# Side-chain changes in a nanobody designed against a bacterial methyltransferase-domain protein

The target was a bacterial protein containing a methylated-DNA-[protein]-cysteine S-methyltransferase DNA binding domain: MNKFTERTIKIILSIPAGKIMTYGQIARLAGNPRAARQVVRILHAISHIHHLPWHRVVNAKGEIAIKDDESRFIQVALLKKEGVEFDGNGRILMEKYLNEPDEIDFREKGS

The starting binder was a nanobody (VHH): QLQLVESGGGLVQPGGSLRLSCAASGFTFKLYFMAWVRQPHGKGLEYIATISYDGSSTYYSDSVKGRFTISRDNAKNTLYLQMNSLKPEDTAMYYCARLVFTEEGTIFYKGQGTQVTVSS

The site included target helix residues Tyr23, Arg37, His44, Trp54 and Ile74 and loop residues His51, Asn59 and Ser71. The binder's long CDR3 loop, around Val100 to Phe108, supplied most of the contact, while its framework residues Leu45 and Tyr47 lay against target Ile74. Numbering is sequential along each chain and follows no antibody scheme.

All structures and binding outcomes were computed rather than measured. Each round modified the current lead, the best design up to that point.

1. Y59H+F108V altered binder Tyr59, which rested on target His51, and binder Phe108, which contacted target Trp54, Ser71 and Ile74. Predicted binding was far weaker than that of the starting design. The variant could not be placed reliably. Lost aromatic packing may have contributed, but the effects of the two changes could not be separated.

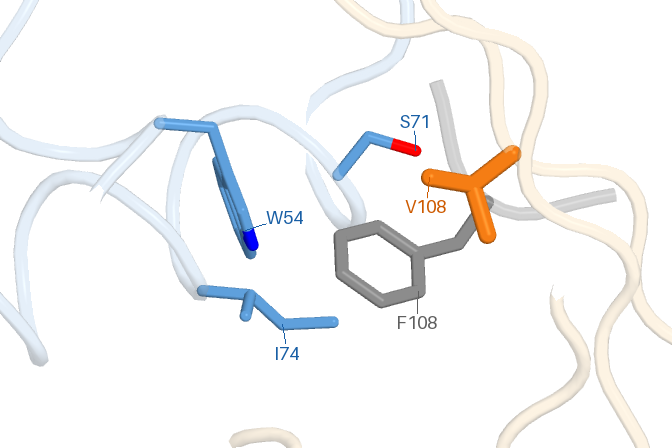
F108V overlaid on the earlier pose, with the old side chain gray, the new one orange, and target Trp54, Ser71 and Ile74 blue. Only one of the repeated predictions is pictured each time, with dashes for its possible hydrogen bonds; the text follows the consensus of the predictions, so the two can differ.

2. I107V shortened binder Ile107, which lay against target Ile66. With this change, binding was expected to weaken sharply. No dependable pose emerged, and the contacts did not explain so large an effect from removing one carbon.

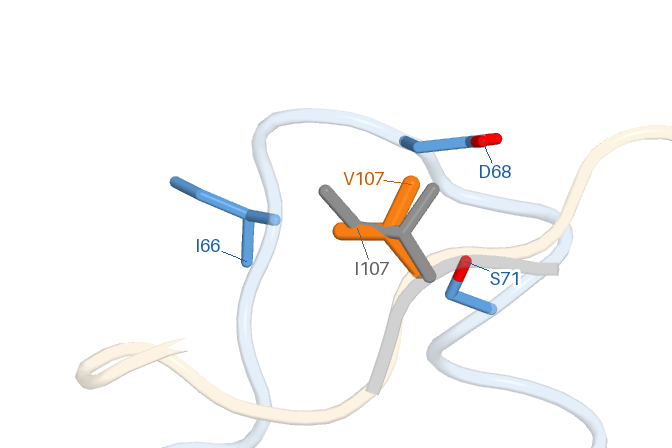
I107V beside target Ile66, Asp68 and Ser71.

3. I107V+F108S combined the same trimming beside target Ile66 with removal of the binder ring that contacted target Trp54, Ser71 and Ile74. This variant was predicted to bind far better, and it became the current lead. The pose shifted: binder Val107 only grazed target Ser71 and Arg72, while binder Ser108 formed a backbone-to-backbone hydrogen bond with target Ser71 and sat against Phe73 and Ile74. Binder Val37 gained contact with target Phe73 and Ile74, and binder Phe33 with target His48, although some contacts were lost, including that of binder Tyr47 with target Trp54. Since I107V alone had fared badly, F108S made the difference in this background, perhaps because a small polar residue let the binder settle differently. F108S was not tested alone.

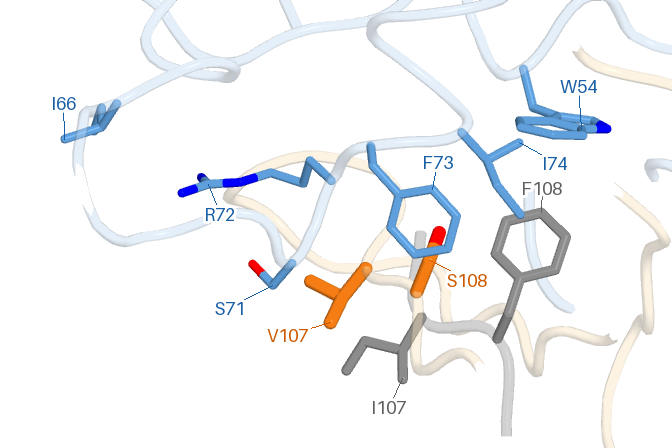
I107V+F108S among target Trp54, Ile66, Ser71, Arg72, Phe73 and Ile74.

4. T106V exchanged a hydroxyl for a methyl on binder Thr106, which touched target Trp54 and Gln75 and hydrogen-bonded to Gln75 through its backbone. Modelled binding was on par with that of the current lead, and the change was not kept. Valine preserved the same contacts, suggesting that the compact branched shape mattered more than the hydroxyl.

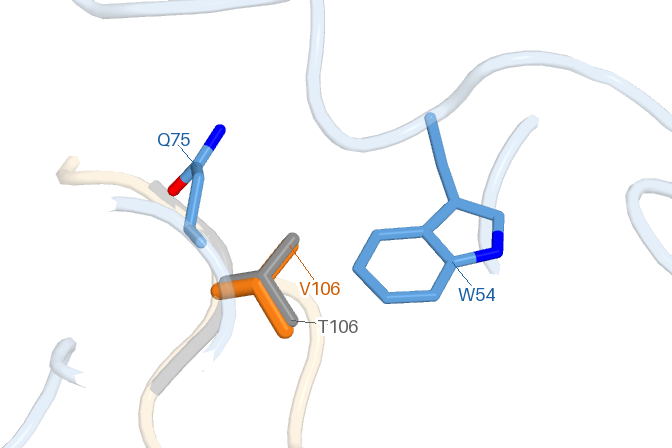
T106V beside target Trp54 and Gln75.

5. S56G+F101Y altered binder Ser56, which skimmed target His48, and binder Phe101, which nestled against target Leu43, His44 and Trp54. With both applied, binding was expected to weaken greatly. The binder's placement became uncertain. A hydroxyl may have suited the largely nonpolar patch poorly, or glycine may have loosened its own loop.

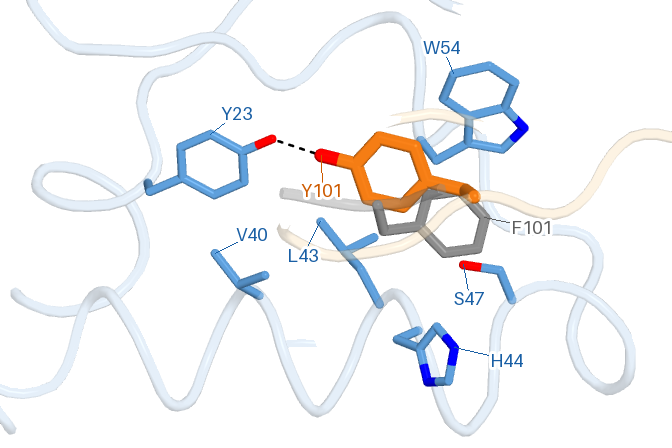
F101Y among target Tyr23, Val40, Leu43, His44, Ser47 and Trp54.

6. Y53S+T106K replaced binder Tyr53, which hydrogen-bonded to target His44 and leaned on His44 and His48, and binder Thr106, beside target Trp54 and Gln75. The variant was predicted to bind far worse. No reliable complex was obtained. Either the lost tyrosine contacts or the long, charged lysine could have been responsible on this evidence.

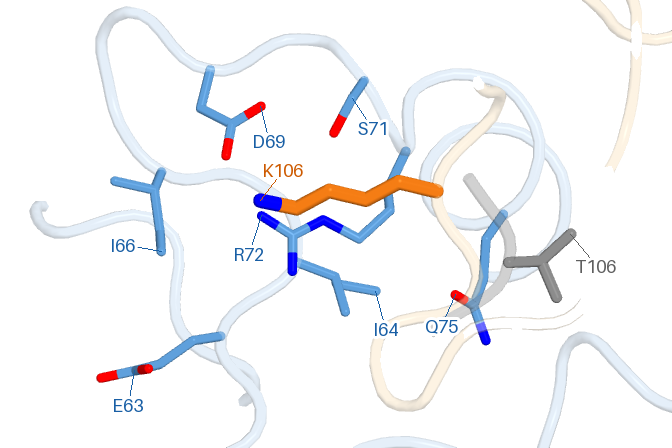
T106K overlaid on the earlier pose, near target Glu63, Ile64, Ile66, Arg72 and Gln75.

7. F33H put a smaller, more polar ring at binder Phe33, which lay against target Ser47 and His48. Computed binding was far weaker than that of the current lead. Binder His33 hydrogen-bonded to the backbone of target Leu43 and touched Ile49, but binder Ser52 lost target His48, and binder Tyr53 lost part of its contact with target His44. The new hydrogen bond apparently did not compensate for the disturbed packing.

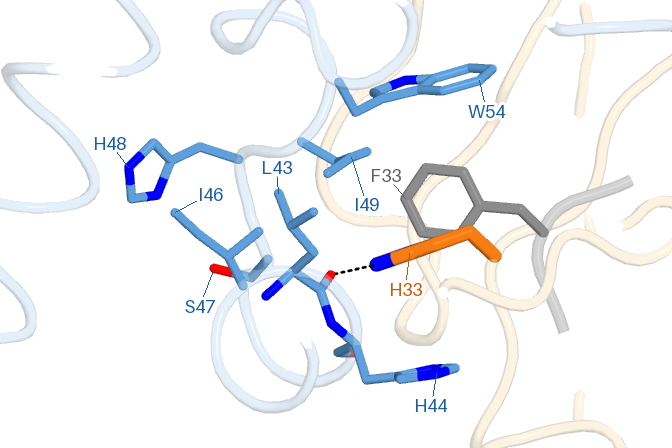
F33H among target Leu43, His44, Ser47, His48 and Ile49.

8. G105Q+S108N enlarged binder Gly105, whose backbone bonded to target Tyr23, and binder Ser108, which met target Ser71, Phe73 and Ile74. These changes were expected to weaken binding severely. The pose was left unresolved. Either position may have lacked room for a larger side chain.

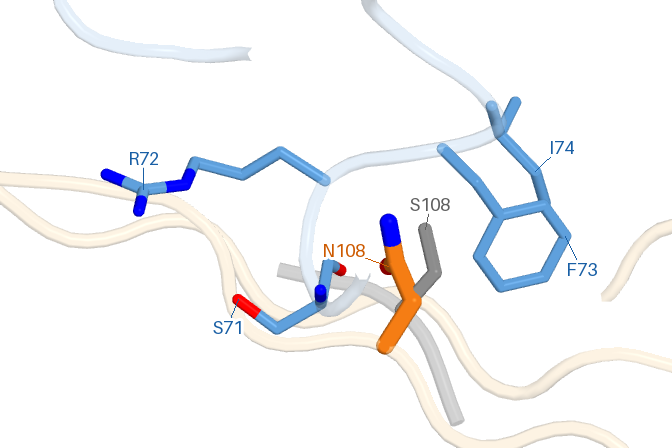
S108N overlaid on the earlier pose, beside target Ser71, Arg72, Phe73 and Ile74.

9. F101L removed the ring of binder Phe101 from between target Leu43, His44 and Trp54. The variant was predicted to bind much worse, and it had no well-defined position on the target. Together with round 5, this suggested that the patch favored a flat, nonpolar ring and that hydrophobicity alone was insufficient.

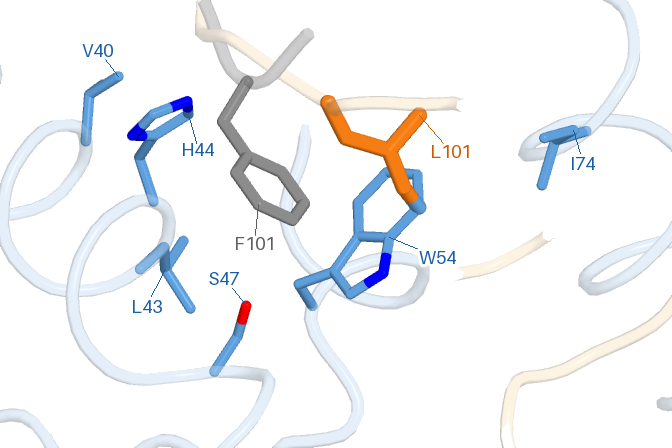
F101L among target Val40, Leu43, His44, Ser47, Trp54 and Ile74.

10. S108H introduced a ring at binder Ser108, which paired with the backbone of target Ser71 and touched Phe73 and Ile74. Modelled binding was far weaker than that of the current lead. New contacts could not be assigned. Crowding of the close backbone pairing was a plausible cause, consistent with the poorer results for designs carrying phenylalanine, valine or asparagine here, although those also differed elsewhere.

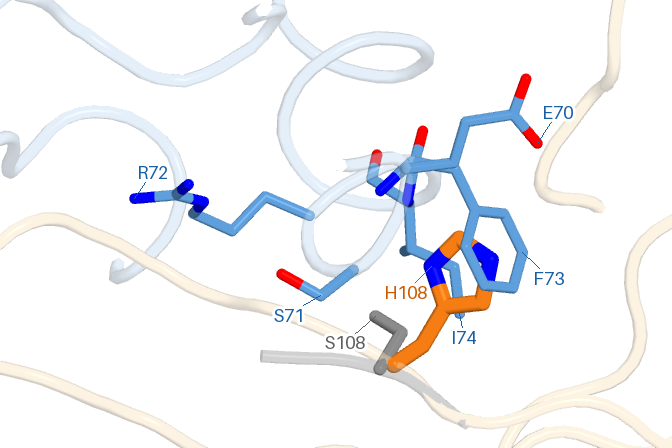
S108H overlaid on the earlier pose, beside target Glu70 through Ile74.

11. E103Y replaced binder Glu103, which formed a salt bridge with target Arg37 and touched Val40. With tyrosine in place, binding was expected to weaken sharply. No trustworthy pose was found. The likely cost was the negative charge that had complemented the arginine, possibly compounded by added bulk.

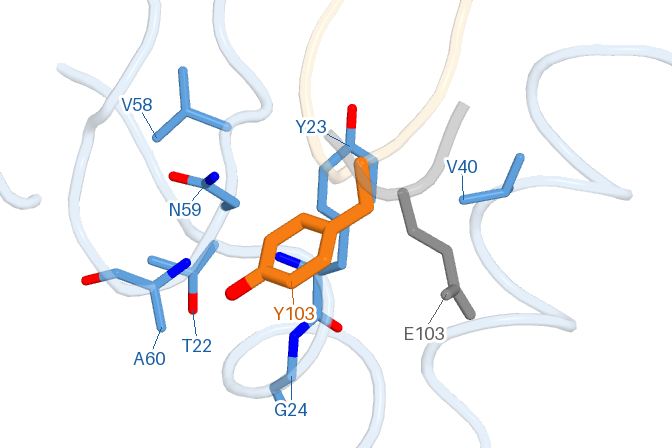
E103Y overlaid on the earlier pose, near target Tyr23, Val40 and Asn59.

12. E103R+T106D reversed the charge of binder Glu103, opposite target Arg37, and added a charge at binder Thr106, beside target Trp54 and Gln75. This variant was predicted to bind far worse, and its geometry was uncertain. Repulsion between arginines and the cost of burying a carboxylate were both plausible, but neither was isolated.

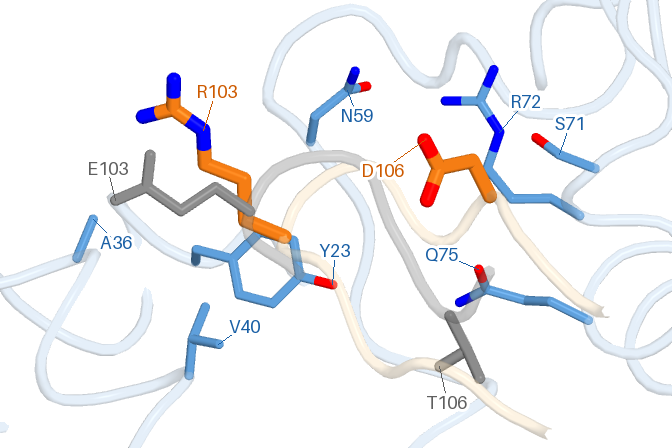
E103R+T106D overlaid on the earlier pose, near target Tyr23, Val40, Asn59, Arg72 and Gln75.

13. E104W replaced binder Glu104, which hydrogen-bonded to target Asn59 through its side chain and to Arg72 through its backbone. Computed binding was far weaker than that of the current lead. The variant could not be positioned with confidence. The bulky indole probably could not reproduce the carboxylate's hydrogen bond and may have crowded the site.

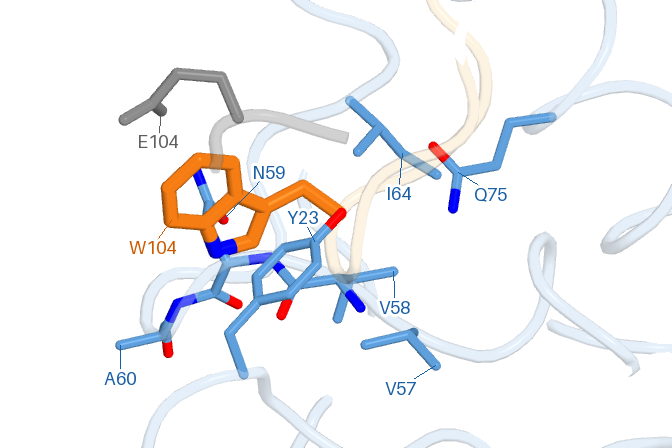
E104W overlaid on the earlier pose, near target Tyr23, Asn59, Ile64 and Gln75.

14. Y53L+T106Y altered binder Tyr53, against target His44 and His48, and binder Thr106, against target Trp54 and Gln75. Together, the changes were expected to weaken binding greatly. No clear arrangement emerged. Tyrosine may have been too large for a space that accepted threonine and valine, although a cost from the leucine could not be excluded.

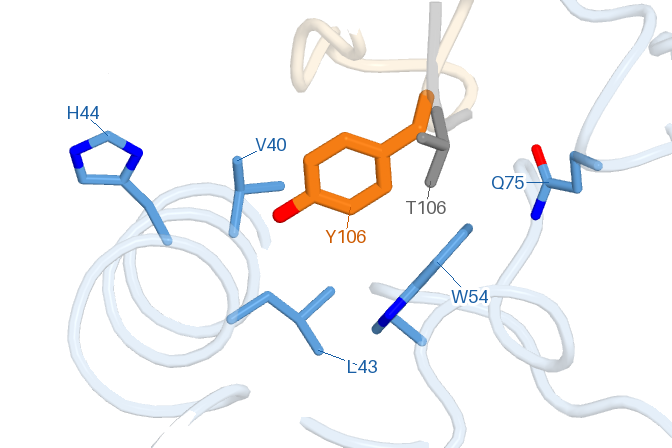
T106Y overlaid on the earlier pose, near target Val40, Leu43, His44, Trp54 and Gln75.

15. Y53S alone removed the binder side chain that hydrogen-bonded to target His44 and rested on His44 and His48. The variant was predicted to bind better, and it became the current lead. Binder Ser53 only brushed target His48, and binder Tyr59 lost a hydrogen bond to target His51, so the contacts did not explain the gain. Relief of crowding was one possibility. The result also pointed to T106K as the damaging change in round 6.

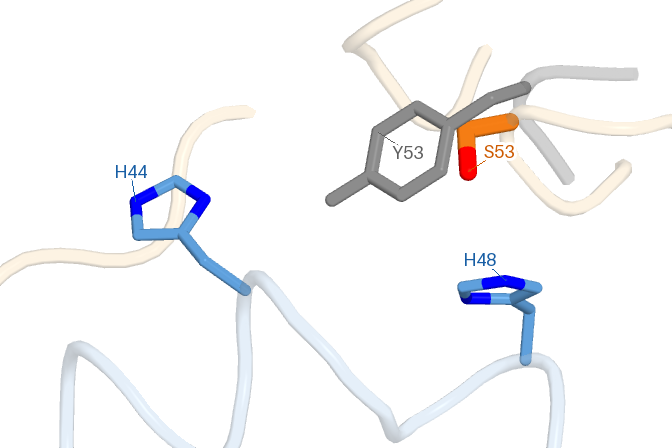
Y53S beside target His44 and His48.

16. S57Q+G105R enlarged binder Ser57, which hydrogen-bonded to target His51, and binder Gly105, whose backbone bonded to target Tyr23. Predicted binding was far weaker than that of the current lead, and the complex could not be modelled reliably. As in round 8, the loop may have needed glycine's small size or backbone freedom, but that position was never changed alone.

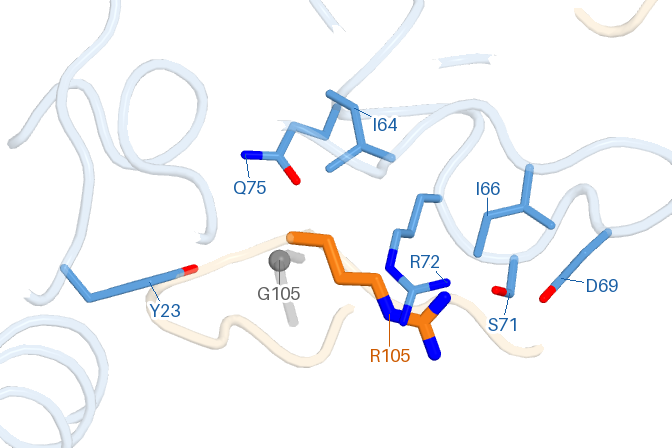
G105R overlaid on the earlier pose, near target Tyr23, Ile64, Ile66, Asp69 and Arg72.

The best design was the lead from round 15, which carried Y53S+I107V+F108S. Its interface was modelled with confidence, and it was predicted to bind far better than the starting nanobody.

Final sequence: QLQLVESGGGLVQPGGSLRLSCAASGFTFKLYFMAWVRQPHGKGLEYIATISSDGSSTYYSDSVKGRFTISRDNAKNTLYLQMNSLKPEDTAMYYCARLVFTEEGTVSYKGQGTQVTVSS

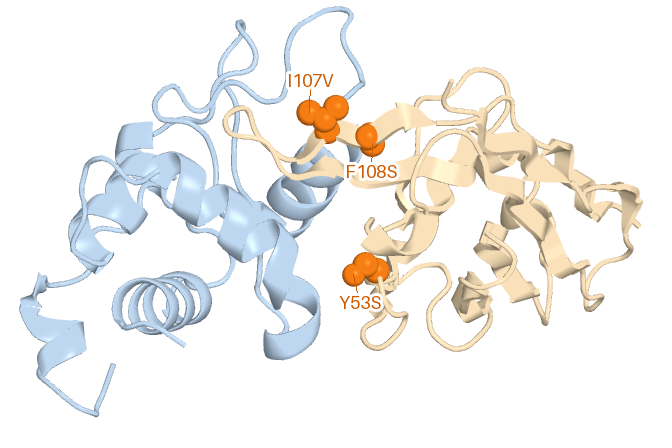
The final complex, with the target pale blue, the binder pale orange, and the side chains that differ from the start shown as orange spheres.

Overall, the predictions favored an interface carried by the binder's CDR3. Binder position 101 was best as phenylalanine, against target Leu43, His44 and Trp54. Glutamates were favored at binder positions 103 and 104, for the salt bridge to target Arg37 and the hydrogen bond to target Asn59. The next stretch of the binder favored compact residues: probably glycine at 105, threonine or valine at 106, and serine at 108 beside target Ser71. Binder Val107 was favored only in combination with that serine.

Outside this loop, binder Val37, Leu45 and Tyr47 covered the hydrophobic target patch of Phe73, Ile74 and Leu78, although none was varied. Near target His48, the predictions preferred phenylalanine to histidine at binder position 33, and serine to tyrosine at 53. They argued against losing the binder's nonpolar rings at 33 and 101, trading its glutamates at 103 and 104 for bulky residues, or adding bulk at 106 and 108.